A histidine on one of the target's helices marked this site on an FCB-group acyl-CoA thioesterase, lying between a nonpolar helical patch and an exposed strand edge. The binder was a nanobody. All structures and binding effects here were computed estimates, which only experiments could confirm.

Target sequence: MLMPKDTNGHGTIFGGVILSHLDIAGAVEARKHTTHRVVTVAIDKVEFIAPVEVGDLVSYYTKTERVGNSSVTVAIDVEAERADGTGTARVTLARAVYVAVDSRGNSVSL

Starting nanobody: QVQLQESGGGLVQAGGSLRLSCAASGSISRILLWDWDRQAPGKQRELVATISEGGSTDYADSVKGRFTISRDNAKNTVYLQMNSLKPEDTAVYYCNAFLILSSGVPAWYWGQGTQVTVSS

Structure prediction before any mutation:
């Protein structure tokens, strides 16, 4: 779950860090639909439209797209507000699917 | 608005210890992750330590056994206990928080940094 946190030189944040954060944000949204632990089964349509720079305020807007029997699909919109005040950039749009699981890792109803 | 404020940096002799603190203020619901990063002159910024909401920790290999991250959820504060300091630990140390605002929005915030200088 935890990934190394590096910059890509010149102060740009490594995309893997953003991916780990958006996964966590999506899981928080998914847990609104269940008391069970959730596991990530898919993250798709991740395209990094703009870089994230050191010091940026990065916001992860989540919305439930679909609720299945054991799964929740979450849309995640990631924005960076530049530390230097020059504006806001859309970093990525992603969709993630989370499945409710029991203590042994088997899927269960929400 | 959320602000992160580091404290506890300074000058210390090799082999010494320092304890860094970082306090978060503002309209915060939960803090999901705390990180400590550092950046030495001429080097890339690197992750030093991280602690999750549940207390799970991870460390860079270069600091394992010497540094300890901890958190006080009641105070919205993270600590970095740095023992057996070496000159190569000289850097600006930054705290970061991945948190949920009172509005419900998850967001990643950065501190301003505190200088740690380890003399030989």
């Amino acid at each position: 779950m935890l990934m190394p946190k590096d910059t890509n030189g010149h102060g740009t944040i490594f995309g893997g860090v953003i991916l780990s954060h958006l996964d966590i944000a999506g899981a928080v949204e998914a847990r609104k639909h269940t008391t069970h632990r959730v596991v990530t089964v898919a993250i798709d349509k991740v395209e990094f439209i703009a870089p994230v720079e050191v010091g940026d305020l990065v916001s992860y807007y989540t919305k439930t797209e679909r609720v299945g029997n054991s799964s929740v699909t979450v849309a995640i919109d990631v924005e960076a507000e530049r530390a230097d005040g020059t504006g806001t950039a859309r970093v990525t749009l992603a969709r993630a699917v989370y499945v409710a699981v029991d203590s042994r890792g088997n899927s269960v109803s929400l | 608005q959320v602000q992160l404020q580091e404290s506890g940096g300074g000058l210390v002799q090799a082999g010494g210890s320092l304890r860094l603190s970082c306090a978060a203020s503002g309209s915060i619901s939960r803090i999901l992750l705390w990180d400590w990063d550092r950046q030495a002159p001429g080097k890339q910024r690197e992750l030093v330590a991280t602690i999750s909401e549940g207390g799970s920790t991870d460390y860079a290999d270069s600091v394992k056994g010497r540094f300890t991250i901890s958190r006080d959820n009641a105070k919205n504060t993270v600590y970095l206990q740095m023992n057996s300091l070496k000159p190569e630990d000289t850097a600006v140390y930054y705290c970061n928080a991945f948190l949920i605002l009172s509005s419900g929005v998850p967001a990643w915030y950065w501190g301003q940094g505190t200088q740690v200088t380890v003399s030989s």

Numbering ran sequentially along each chain, without an antibody scheme, and every substitution was in the binder. At the start, its CDR3 followed the target's strand, making backbone hydrogen bonds to V58 and Y60, and reached the histidine, H21. In CDR1, the binder's D35 formed a salt bridge with target K5.

## Variant 1: A107V/W108F

In CDR3, A107 only grazed the target strand from L57 to Y60, while W108 lay against target K5, I13, V17, I18, H21 and V58. The pair came out far ahead of the starting design in the prediction and became the running best.

V107 packed against target L57 and S59, and F108 kept the H21 contact and the backbone hydrogen bond to V58. Valine suits strands and may have filled space left by alanine, or the smaller ring may have fitted more easily. Neither substitution was tried alone.

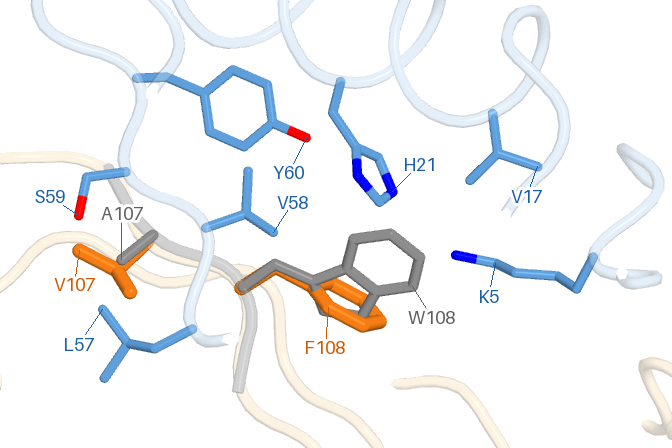
A107V/W108F beside target H21, L57 and S59, with old side chains gray, new ones orange and target residues blue. Dashes in these pictures mark polar contacts in a single prediction; a bond that most other predictions lack is treated as absent in the text.

## Variant 2: I100V/V107L

CDR3's I100 rested on target V28, and V107 on L57 and S59. Binding was predicted to be much weaker than for the running best.

V100 had no lasting contact, and L107 held only L57, although binder T50 picked up target L2. Lost packing at either position could have been responsible.

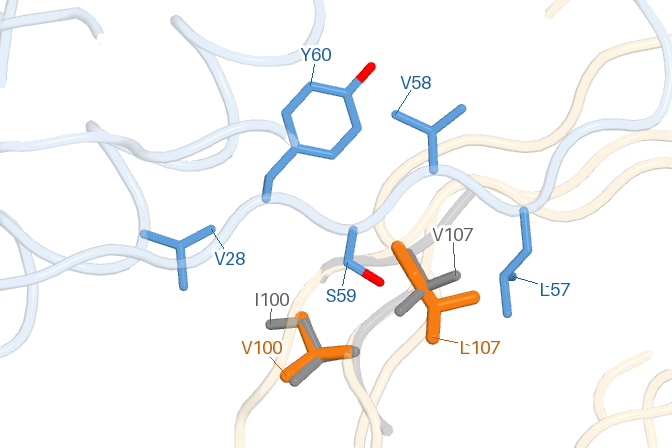
I100V/V107L with target V28, L57 and S59.

## Variant 3: D58V/V107N

The binder's D58, in CDR2, hydrogen-bonded to the backbone of target M1 and touched L2, while V107 covered L57 and S59. This combination was predicted to be severely damaging.

No reliable binding arrangement emerged. Removing a hydrogen-bond acceptor and putting a polar amide beside the target's leucine were both plausible costs.

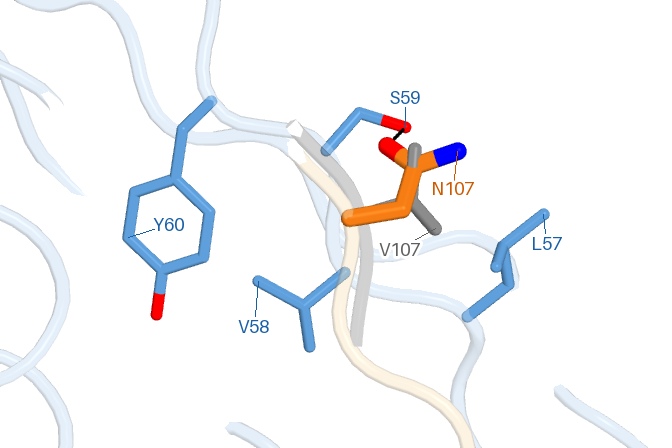
V107N beside target residues L57 to Y60.

## Variant 4: F108N

F108 in CDR3 lay against target H21 and hydrogen-bonded through its backbone to V58. Asparagine fell far behind the running best in the prediction.

The complex could not be modelled with confidence. A small polar side chain probably could not replace the ring's broad surface against the histidine.

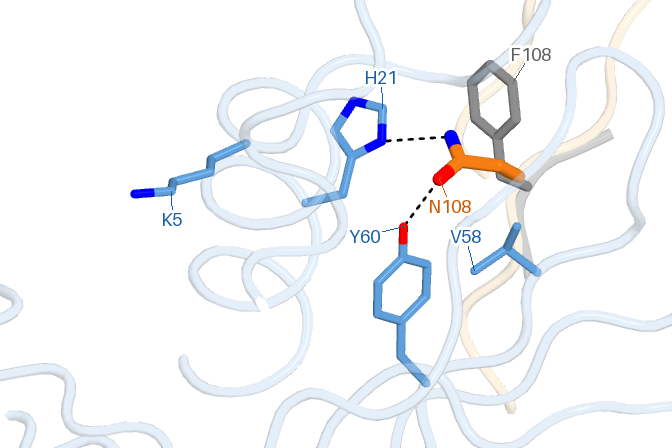
F108N near target K5, H21, V58 and Y60.

## Variant 5: F98R

The ring of F98, in CDR3, sat among target H21, I24 and Y60. The substitution was predicted to weaken binding greatly.

The nanobody docked differently, with R98 hydrogen-bonding to the backbone of target T40 and leaning on V41. The largely nonpolar original patch presumably could not accommodate a charge.

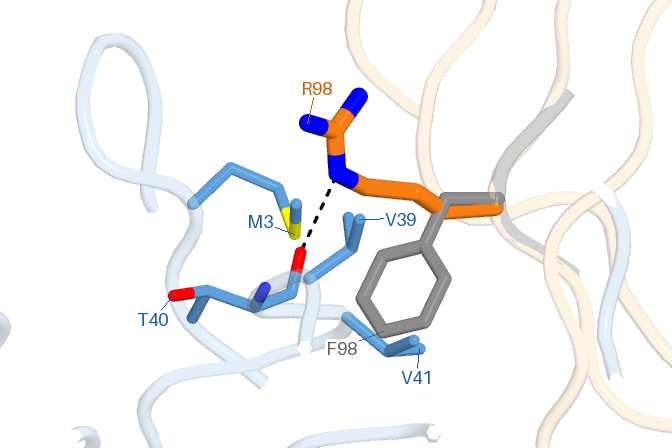
F98R near target T40 and V41, with the old binder laid onto the new pose.

## Variant 6: P106A

P106 in CDR3 touched target A25 and Y60 and made a backbone hydrogen bond to Y60. Alanine was predicted to be advantageous and joined A107V/W108F in the running best.

A106 kept the hydrogen bond but gave up the packing, so contacts did not explain the gain. Releasing proline's backbone constraint may have let the loop pair more comfortably with the strand.

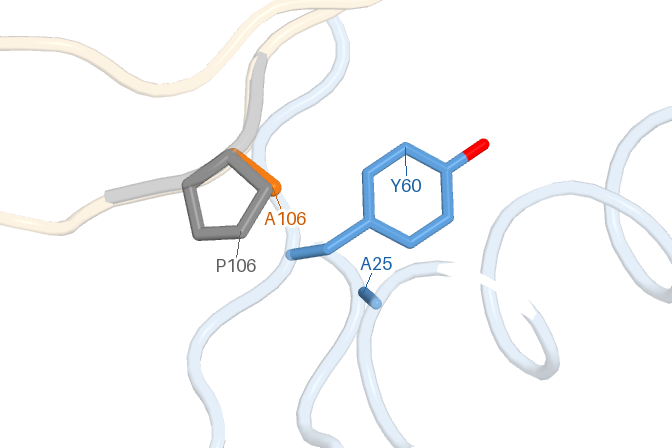
P106A next to target A25 and Y60.

## Variant 7: F98Y

This substitution added a hydroxyl to the ring that contacted target H21, I24 and Y60. The variant was far inferior to the running best by the score.

Its placement on the target was uncertain. The patch may have lacked room or a hydrogen-bond partner for the hydroxyl, which suggested that being aromatic was not enough.

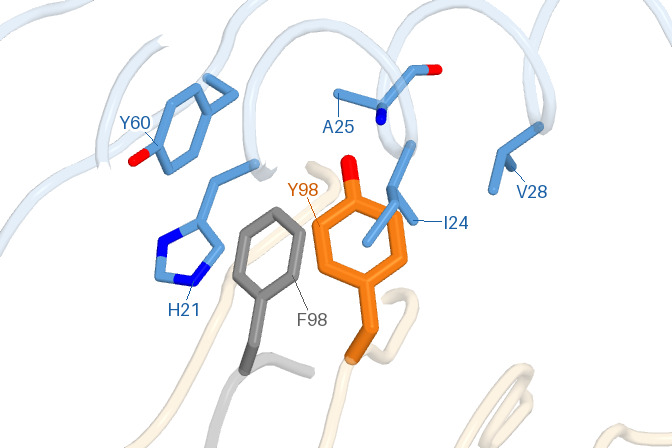
F98Y among target H21, I24 and Y60.

## Variant 8: L33Y/V105M

L33 in CDR1 brushed target H21, and V105 in CDR3 rested on Y61. Together the substitutions were predicted to bind more weakly than the running best.

Y33 packed against H21 and hydrogen-bonded to it, and M105 stayed on Y61. Binder A106 and F108 gained contact with target Y60 and K5, respectively, but binder L32 lost I24, D37 lost K5, and V107 lost S59. The larger side chains may have displaced neighbors at a cost the new bond did not repay.

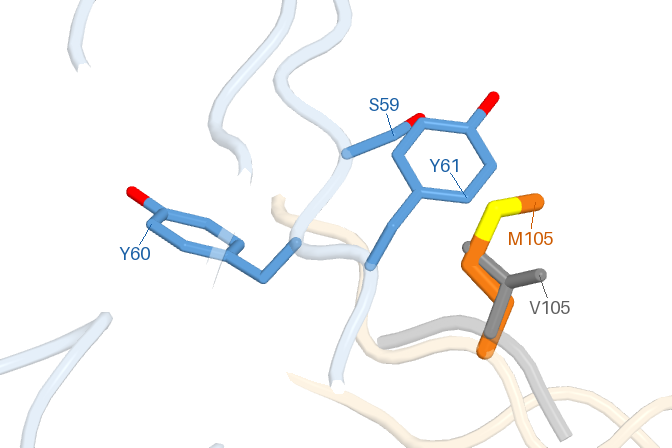
V105M beside target S59, Y60 and Y61.

## Variant 9: Y59K

The binder's Y59, in CDR2, made only glancing contact with target L2. Lysine was predicted to be tolerated, with essentially no change, and was not carried forward.

K59 remained just as marginal, so this position probably contributed little to the interface.

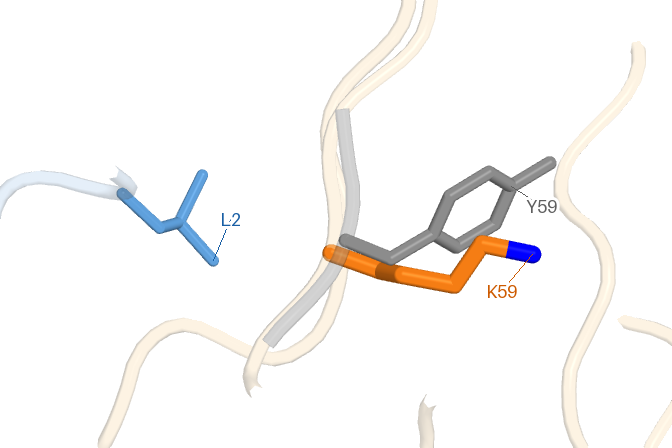
Y59K near target L2.

## Variant 10: F108T

Threonine replaced the CDR3 ring that lay on target H21, beside the backbone hydrogen bond to V58. The prediction put this variant far behind the running best.

T108 kept that bond, and both packed against and hydrogen-bonded to target H21 and Y60, but the nanobody shifted. Binder D35 traded its salt bridge with K5 for a hydrogen bond to H21, while D37 left K5 and L47 left L2. Fresh contacts, from binder R45 to target F14 and F98 to A25, apparently did not compensate. The ring may have helped hold the whole binder in position.

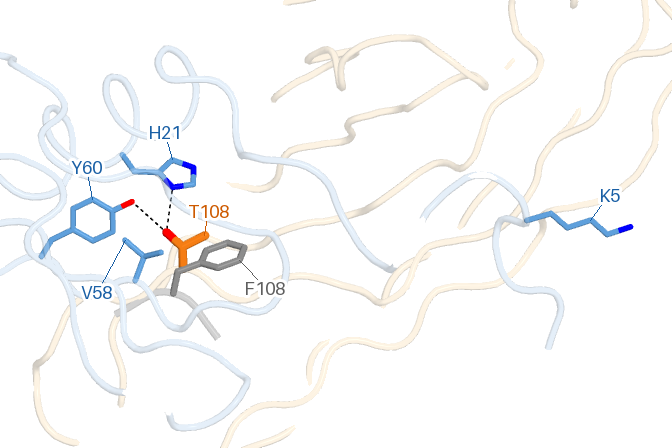
F108T with target K5, H21, V58 and Y60.

## Variant 11: L32Y/Y59H

CDR1's L32 lay across target I24 and V28, while CDR2's Y59 skimmed L2. The pair was predicted to be highly damaging.

Y32 still touched both helix residues, and H59 made no persistent contact. Binder D37 lost target K5, while R45 gained V54 and A106 gained Y60. Since position 59 had tolerated lysine, crowding by Y32 seemed the likelier cause, though this was not isolated.

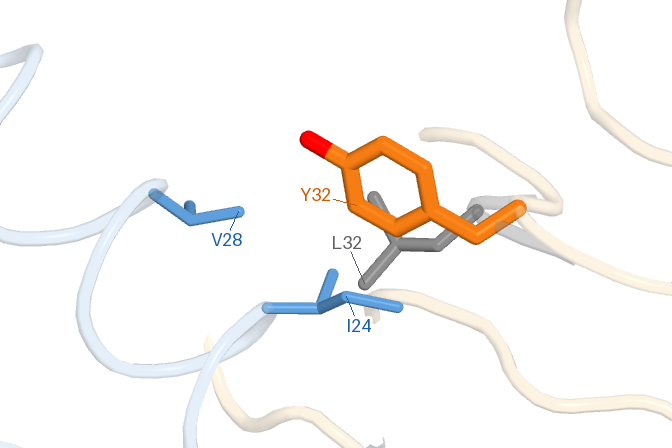
L32Y against target I24 and V28.

## Variant 12: F98S/V105I

In CDR3, F98 met target H21, I24 and Y60, and V105 met Y61. Predicted binding was much weaker than for the running best.

The model found no convincing arrangement. Serine would have left the ring's space largely empty, a more probable cause than the conservative V105I, but their effects could not be separated.

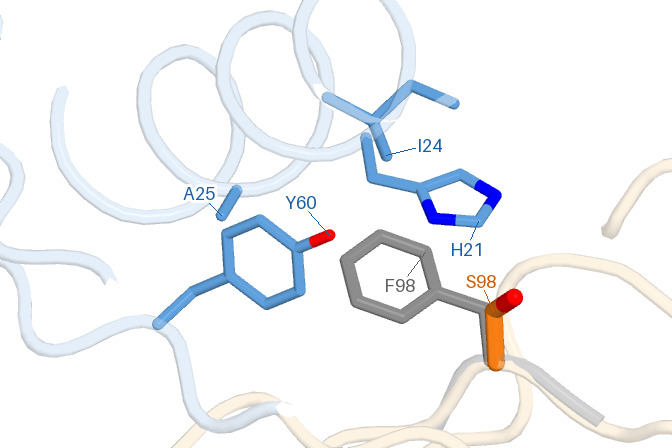
F98S near target H21, I24 and Y60, with the variant laid onto the earlier design's pose.

## Variant 13: F108N

Asparagine again replaced the ring on target H21, now in a binder carrying P106A. By the score, the result was far inferior to the running best.

In a shifted complex, N108 hydrogen-bonded to target H21 and Y60 and kept the backbone bond to V58, while A106 gained packing on Y60. However, the D35 salt bridge to K5 broke, and binder L47 and D58 both left target L2. As with threonine, local polar bonds seemed a poor exchange for the ring.

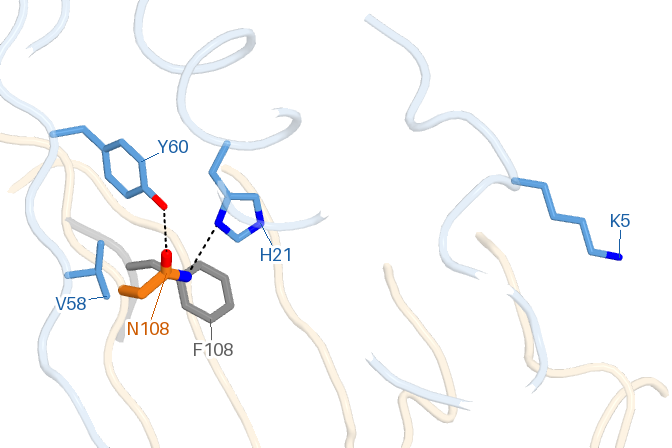
F108N alongside target K5, H21, V58 and Y60.

## Variant 14: F98M/V107P

F98 occupied the patch formed by target H21, I24 and Y60, and V107 lay on L57 and S59. These CDR3 substitutions were predicted to weaken binding sharply.

No dependable complex was obtained. Methionine lacked the flat ring, and proline may have distorted the backbone between the two residues bonded to the target strand. Either might have sufficed.

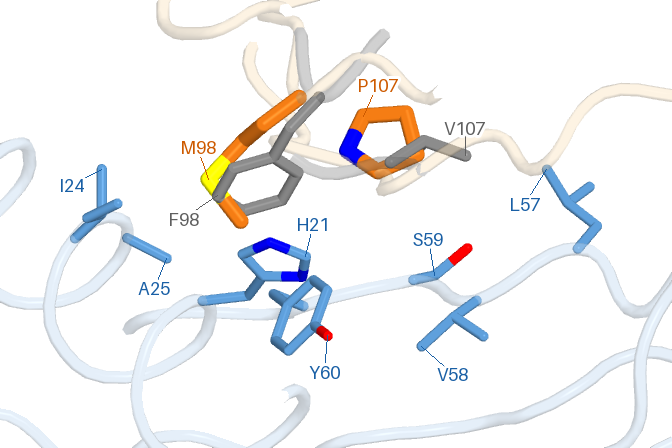
F98M/V107P with target H21, I24, L57, S59 and Y60.

## Variant 15: R30H

R30 in CDR1 leaned on target V28. Histidine came out about level with the running best in the prediction and was not kept.

H30 made no consistent contact, while binder D58 gained packing on target M1. The arginine's contact therefore appeared dispensable.

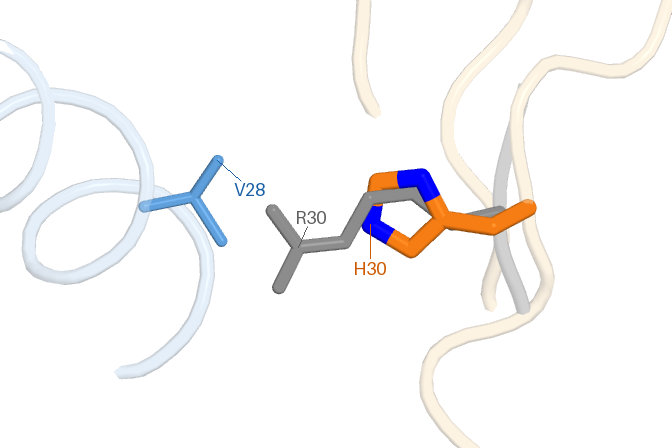
R30H near target V28.

## Variant 16: L32I

L32 in CDR1 covered target I24 and V28. With its isomer, the binder was predicted to bind more weakly than the running best.

I32 scarcely reached either residue. Binder D37 lost target K5, although F108 gained it and A106 gained Y60. Branching closer to the backbone probably fitted the helix less well. With the tyrosine variant, this suggested that shape mattered beyond hydrophobicity.

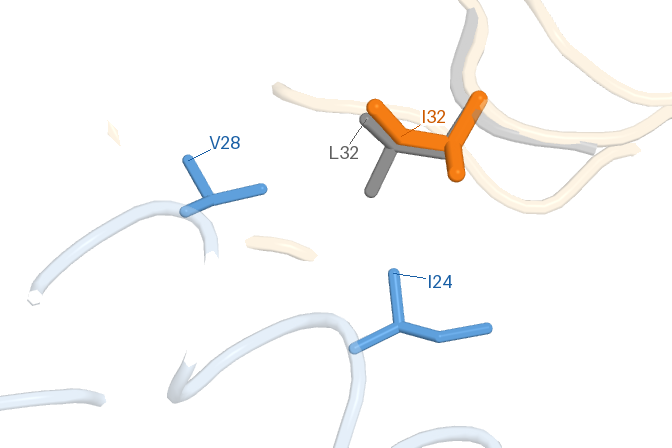
L32I beside target I24 and V28.

## What the predictions favored

The best design overall was variant 6, carrying P106A/A107V/W108F. It came out far ahead of the start in the prediction, with a confidently modelled interface.

Final nanobody: QVQLQESGGGLVQAGGSLRLSCAASGSISRILLWDWDRQAPGKQRELVATISEGGSTDYADSVKGRFTISRDNAKNTVYLQMNSLKPEDTAVYYCNAFLILSSGVAVFYWGQGTQVTVSS

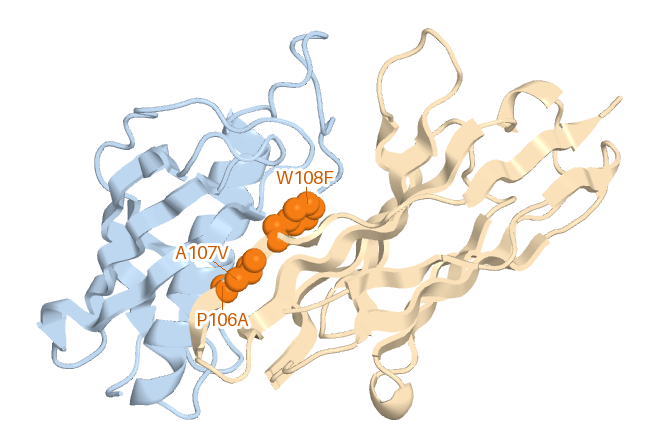
The whole final complex, with the target pale blue, the binder pale orange and side chains that differ from the start as orange spheres.

The predictions favored a CDR3 paired with the target strand, through backbone hydrogen bonds from binder positions 106 and 108 to target Y60 and V58. Alanine was preferred over proline at 106, and valine at 107 suited target L57 and S59, although its evidence came only from paired substitutions. On the helix, the favored side chains were phenylalanine at 98 against H21 and I24, phenylalanine at 108 against H21, and leucine at 32 across I24 and V28.

The best design also retained the D35 salt bridge to target K5, nonpolar V105 and Y109 on target Y61 and L57, and framework W110 against target I13, V54 and G55. Binder positions 30 and 59 each accepted a replacement.

The predictions argued against a charge or hydroxyl at 98, small polar residues at 108, and reshaping the side chain at 32. Every variant that added a hydrogen bond to target H21 lost contacts elsewhere and ranked lower, so the computed preference around this histidine was for well-fitted nonpolar rings.